# Design review: a minibinder for the Methylomarinovum flagellar brake protein

Target sequence: MLKSLQQNETVISLYFPDRPDKEYASSVFEVGRGTLLLDQVSDSEGHEALLARRKFRAMSKYKGVTVTFDCHLAGLQEDGDGVRYQVAFPERVFYPQLRETFRLKIHDLQIPIHIRGHSPDGAGETVAGQVDDIGYNGVGFILESNLFIRKLDVLRYCVIRLGEDRNLTFDLRVCNVRAIVKGRRYRIGGKFVNLSGRNAALIRREVTRFQRLLRQQEREGGSD

Starting binder: MTEKEERRRRLEKPIGELEDEIEELENQLKYGDLDEEEREDIKEQIEAYKDQKENFEKALRKL

Backbone model:
Amino acid sequence: MLKSLQQNETVISLYFPDRPDKEYASSVFEVGRGTLLLDQVSDSEGHEALLARRKFRAMSKYKGVTVTFDCHLAGLQEDGDGVRYQVAFPERVFYPQLRETFRLKIHDLQIPIHIRGHSPDGAGETVAGQVDDIGYNGVGFILESNLFIRKLDVLRYCVIRLGEDRNLTFDLRVCNVRAIVKGRRYRIGGKFVNLSGRNAALIRREVTRFQRLLRQQEREGGSD
Amino acid sequence: MTEKEERRRRLEKPIGELEDEIEELENQLKYGDLDEEEREDIKEQIEAYKDQKENFEKALRKL
């Protein structure tokens, strides 16, 4: 859910308890582990209210569903001629266990993914895995290596290699970690975060391409 | 800090963090208001974290 807000550059409405009728607009700049980085509210009244109160309710609409969560200002990040709000919130509110977007099962296509991880042998090593499934909002993959990966971690600089010249590059927020074979094989599920508009478009294009391929295979297989 | 001492810290830090995560998850199982799917997800997380911790502990013993 949070990655979709970032991907779409979604406007987020801010509300304060003592001003329930006043709405102030911001947008998601970056999604962190249990934190958000929001663009400065353009309304000066809203900016001053946020600095003074430090606590607010955020609201967004996602696929026709209103999502609300309580936030507090943890800090400010300088952004040239303004600031961005570093906002903390309860982790359970921002990481629902919902599977609202479809995921294409592409394990049989043997598509590699490369991630950086912290292993007993060293930090920052690139480790290869195999994509299990992919959708517009995220990916699941299988690793044959033991890494220090926790739910809510953000894996930076992930790369899916689709071919000689085609790569998908992204950061991934870990949603689940499961040991398939203890000590040896793990399944990691995650959602894309911090996507540029270009990378989001590439991911969308490639997922659509996989969807067409799988539908074509179903028609051919169903005719026999 | 020596290279050996830094390597020891790099192994010890994940172990401590995993211990903290496991304790928190076990508390959620004991005291939390969880449905069956949430409970099973937490159990899977605990098993994965225990496995990761064991791998780092093995490396620490070889140091």

All structures and outcomes here are computed predictions, not experimental measurements.

## Around target F148 and R178

Step 1 makes Q52H in the binder's helix 2, and the variant is predicted to bind far worse. Q52 hydrogen-bonds to the backbone of target L147 and I149; with histidine, no reliable complex emerges. The rigid ring may fit poorly where a flexible side chain can reach. The starting design remains the parent.

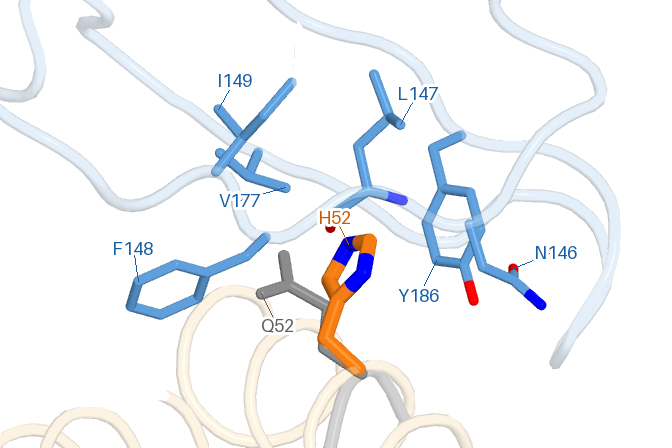
Q52H overlaid on the parent's pose near target L147, I149 and Y186, with the old side chain gray, the new one orange and target residues blue. Throughout, dashed lines are the polar contacts of just the one model drawn; some don't hold up in repeat predictions, and the text doesn't count them.

Step 2 pairs P14Q with Q45E, and the modelled interface deteriorates sharply. In the parent, P14 on helix 1 rests against target H118 and F148, and Q45 on helix 2 against target K151. A polar amide may suit F148 less than proline does, but the variant's placement is uncertain and neither mutation is isolated. Both are dropped.

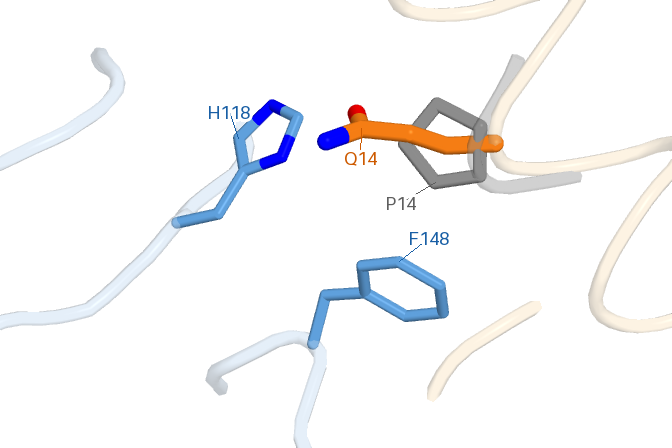
P14Q overlaid on the parent's pose beside target H118 and F148.

Step 3, Q52M, leaves predicted binding essentially unchanged. Methionine gives up glutamine's backbone hydrogen bonds and lies against target I149 and Y186, so nonpolar packing may roughly repay the loss. The parent keeps Q52.

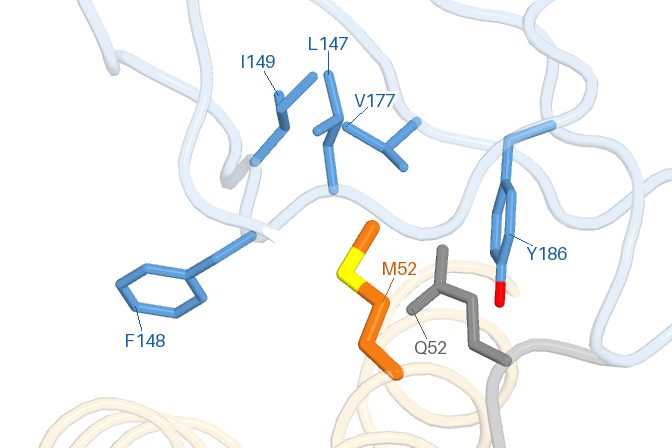
Q52M among target L147, I149 and Y186.

With L11M, P14L, E44D and A59F, step 4 is predicted to bind much worse and is set aside. Binder L11 and A59 originally flank target P120, while binder P14 meets target H118 and F148, and binder E44 meets target R178. Bulkier side chains could crowd the P120 loop, though there is no dependable pose to confirm it.

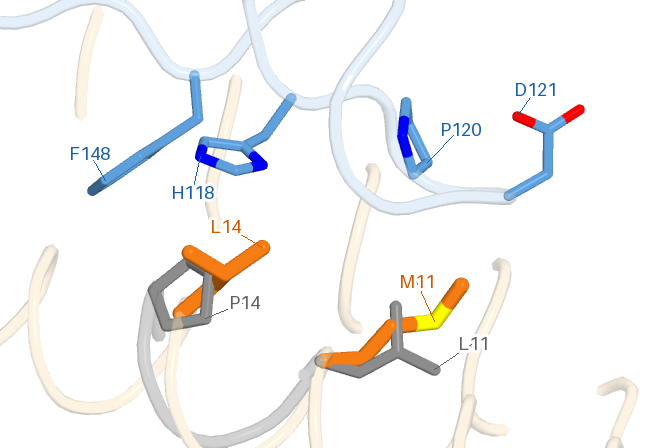
P14L and L11M near target H118, P120 and F148.

Step 5 tries E44N alone, and the modelled interface deteriorates. The parent's glutamate lies along target R178. Asparagine is shorter and neutral, so it probably complements that arginine less well, although its own contacts are unresolved. E44 stays.

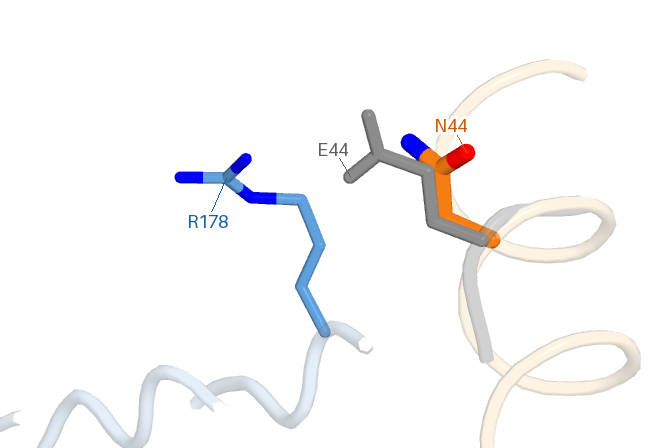
E44N beside target R178.

Step 6 combines E17D, Y49L, D51E and F56Y, giving a design predicted to bind far worse. The parent's E17 forms a salt bridge with target R150, its Y49 and D51 hydrogen-bond to the target backbone at K151 and G183 respectively, and its F56 sits among target H118, S119, P120 and F148. Leucine lacks tyrosine's hydroxyl, and the acid swaps alter reach, but without a settled pose the cause stays open. None is kept.

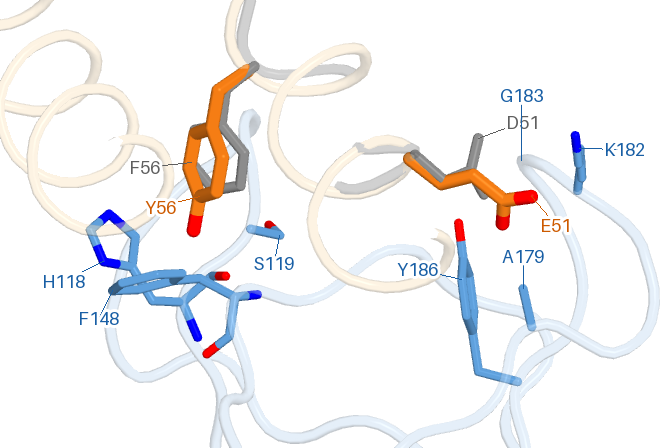
F56Y and D51E overlaid on the parent's pose near target H118, F148, K182 and Y186.

Step 7 combines P14Y, E17L, I42T and A59Q, and the modelled interface improves. Y14 retains proline's contact with target F148, trades target H118 for S119 and P120, and hydrogen-bonds to the S119 backbone. L17 stays against target F148 but loses the salt bridge to target R150. Binder position 42 has no lasting contact before or after, and Q59 only grazes target P120, where alanine had packed.

The binder also shifts. Its R7 gains packing with target P120 and a salt bridge to target D121, and its R10 bonds to the P120 backbone. Meanwhile, its Q52 loses the bond to target I149 and its F56 leaves target S119. A fuller grip on the P120 loop plausibly explains the gain, though no single mutation can be credited. This design becomes the parent.

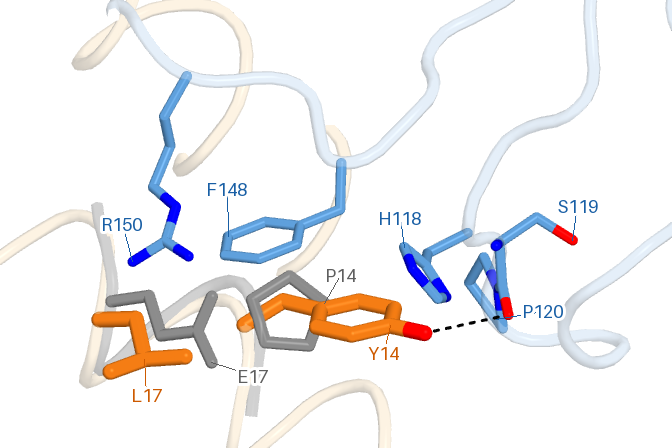
P14Y and E17L near target S119, P120, F148 and R150, with the old binder overlaid on the new pose.

## Helix 1, from the target's P120 loop to its N-terminus

In step 8, E21Y, E24M, Y31F and E37S make the modelled interface deteriorate badly. The parent's E21 pairs with target K63 and R150, its E24 bonds to the backbone of target M1, its Y31 leans on target F89, and its E37 pairs with target R99. The variant has no clear placement, perhaps because removing these acids strips away polar anchors. It is discarded.

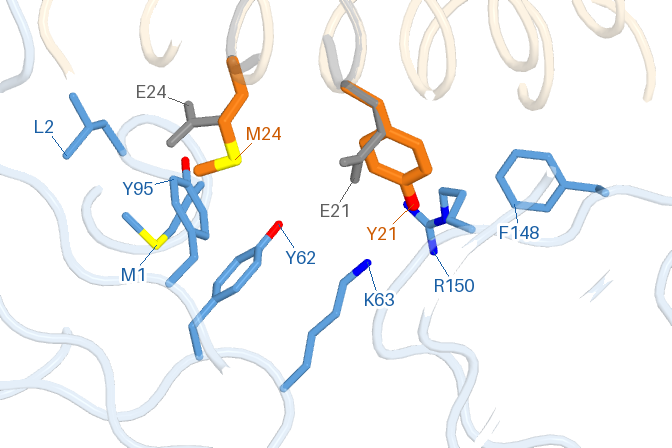
E24M and E21Y overlaid on the parent's pose near target M1, K63 and R150.

Step 9 introduces R7E, E24D, D33E and E47V, and is predicted to bind much worse. R7E puts an acid where arginine paired with target D121, E24D shortens the side chain that reached target M1, and D33E lengthens the loop residue paired with target R92. Binder E47 has no regular partner. Repulsion and altered reach are plausible causes, but the new contacts cannot be assigned. The parent stands.

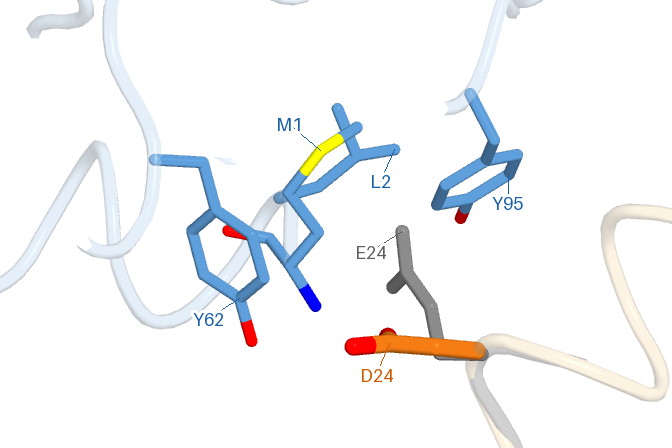
E24D overlaid on the parent's pose near target M1 and L2.

Step 10 is E21A alone, and the modelled interface deteriorates severely. Alanine cannot reproduce the salt bridges to target K63 and R150 and offers little to pack against the arginine. No trustworthy pose remains, suggesting that E21, which is retained, helps hold helix 1 in place.

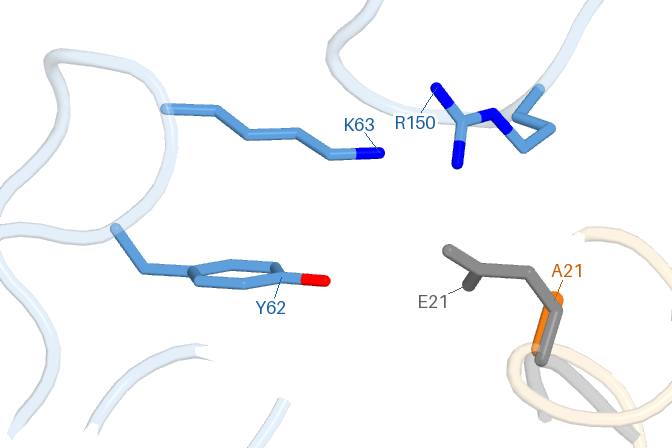
E21A overlaid on the parent's pose beside target Y62, K63 and R150.

After K13R and Y14P in step 11, the design is predicted to bind far worse. Binder K13 has no persistent contact, whereas Y14 spans target S119, P120 and F148. Losing the ring and its hydrogen bond is the likelier cause, although the mutations are not separated and the variant's position is unclear. Neither is carried forward.

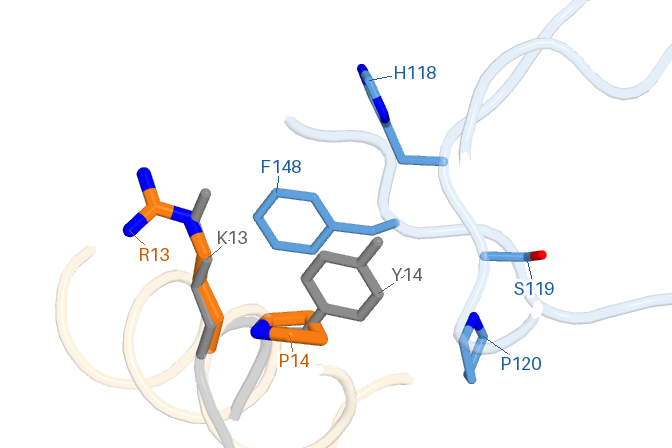
Y14P and K13R overlaid on the parent's pose near target S119, P120 and F148.

## Helix 2 against target R178 and Y186

Step 12 reverses a charge with E44R, and the modelled interface deteriorates greatly. In this parent, E44 both packs against target R178 and forms a salt bridge with it. The variant cannot be placed reliably, but repulsion between arginines would fit the milder loss seen with neutral asparagine in step 5. E44 stays.

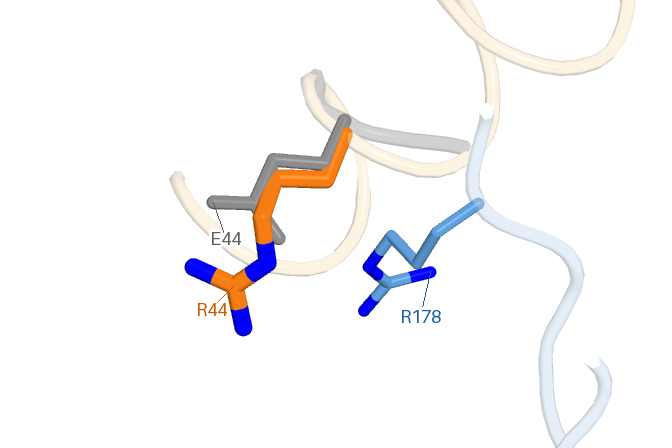
E44R overlaid on the parent's pose beside target R178.

Step 13 makes Q52M on the current parent, and the result is predicted to bind better. Here glutamine packs against target N146 and Y186 and hydrogen-bonds to N146 and the L147 backbone; methionine instead meets target F148. Binder Q59 gains a hydrogen bond to target N146, while binder N55 loses its hold there and binder E24 loses its bond to target M1. Since the same mutation was neutral in step 3, the shifted pose may favor a flexible nonpolar side chain. M52 joins the parent.

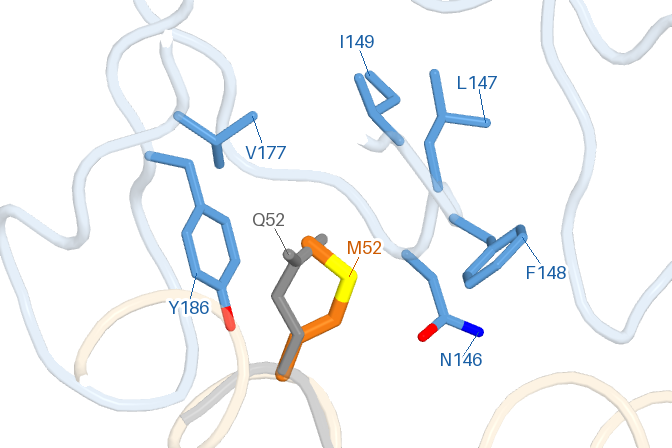
Q52M among target N146, F148, I149 and Y186.

## The margins of the interface

With E26K and D41E in step 14, the modelled interface improves. Neither position touches the target consistently, before or after. Elsewhere, binder L17 gains packing with target R150, and binder D20 and E23 form salt bridges with target K3. The effect may be indirect; the contacts do not show how it arises. Both mutations are kept.

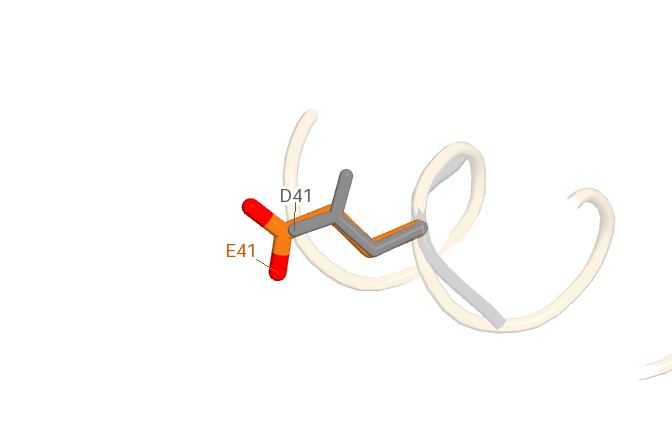
D41E with the old binder overlaid on the new pose and no target residue near enough to draw.

Step 15 brings R10Q, E24R, Y31Q and D51Q, and is predicted to bind much worse. The parent's R10 hydrogen-bonds to the target backbone at P120, as its E24 does at M1 and L2. Its Y31 covers target R33, G34 and F89, and its D51 rests on target Y186. Reversing the charge at 24 or removing the ring at 31 could be costly, but no firm pose distinguishes the causes. The set is dropped.

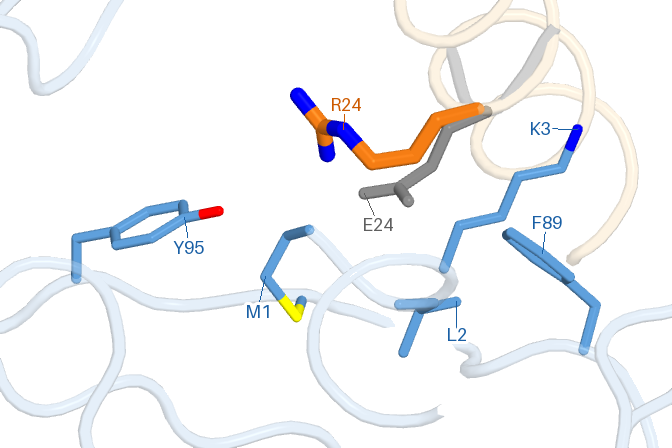
E24R overlaid on the parent's pose near target M1, L2 and K3.

Step 16, E12K, makes no appreciable difference to predicted binding. Neither side chain at this helix 1 position engages the target steadily, which probably explains why a charge reversal is tolerated. The parent keeps E12.

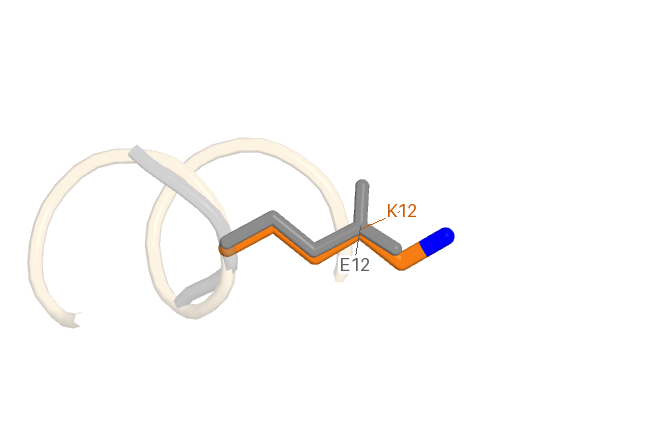
E12K, with no target residue near enough to draw.

## The whole interface

The best design is the one from step 14, carrying P14Y, E17L, E26K, D41E, I42T, Q52M and A59Q. It is predicted to bind far better than the start, and its interface is modelled with confidence.

Final binder: MTEKEERRRRLEKYIGLLEDEIEELKNQLKYGDLDEEEREETKEQIEAYKDMKENFEKQLRKL

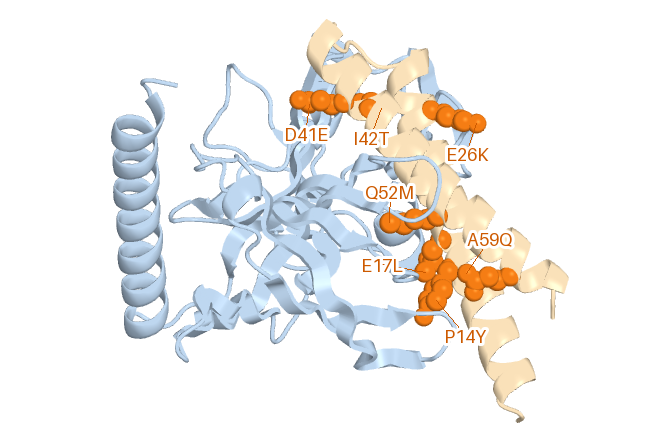
The final complex, with the target pale blue, the binder pale orange and side chains that differ from the start as orange spheres.

The predictions favor aromatic and aliphatic cover over target P120 and F148, supplied by binder L11, Y14, L17, L18 and F56. Around it, binder Y14 and R10 bond to the P120 loop's backbone, and binder R7 pairs with target D121. At binder position 52 they favor a flexible side chain, in this pose methionine, which lies against target I149 and Y186 in the final model.

They also favor glutamate at binder positions 21 and 44, near target R150 and R178. Single mutations support both, although E44 is not a steady contact in the final model. Evidence is weaker for binder E24 at the target's N-terminus, binder Y31 on target F89 and binder Y49 on target R150, which were changed only in groups.

The changes to avoid, on these predictions, are histidine at 52, loss of the acid at 21 or 44, a positive charge facing target R178 and, less certainly, a return to proline at 14.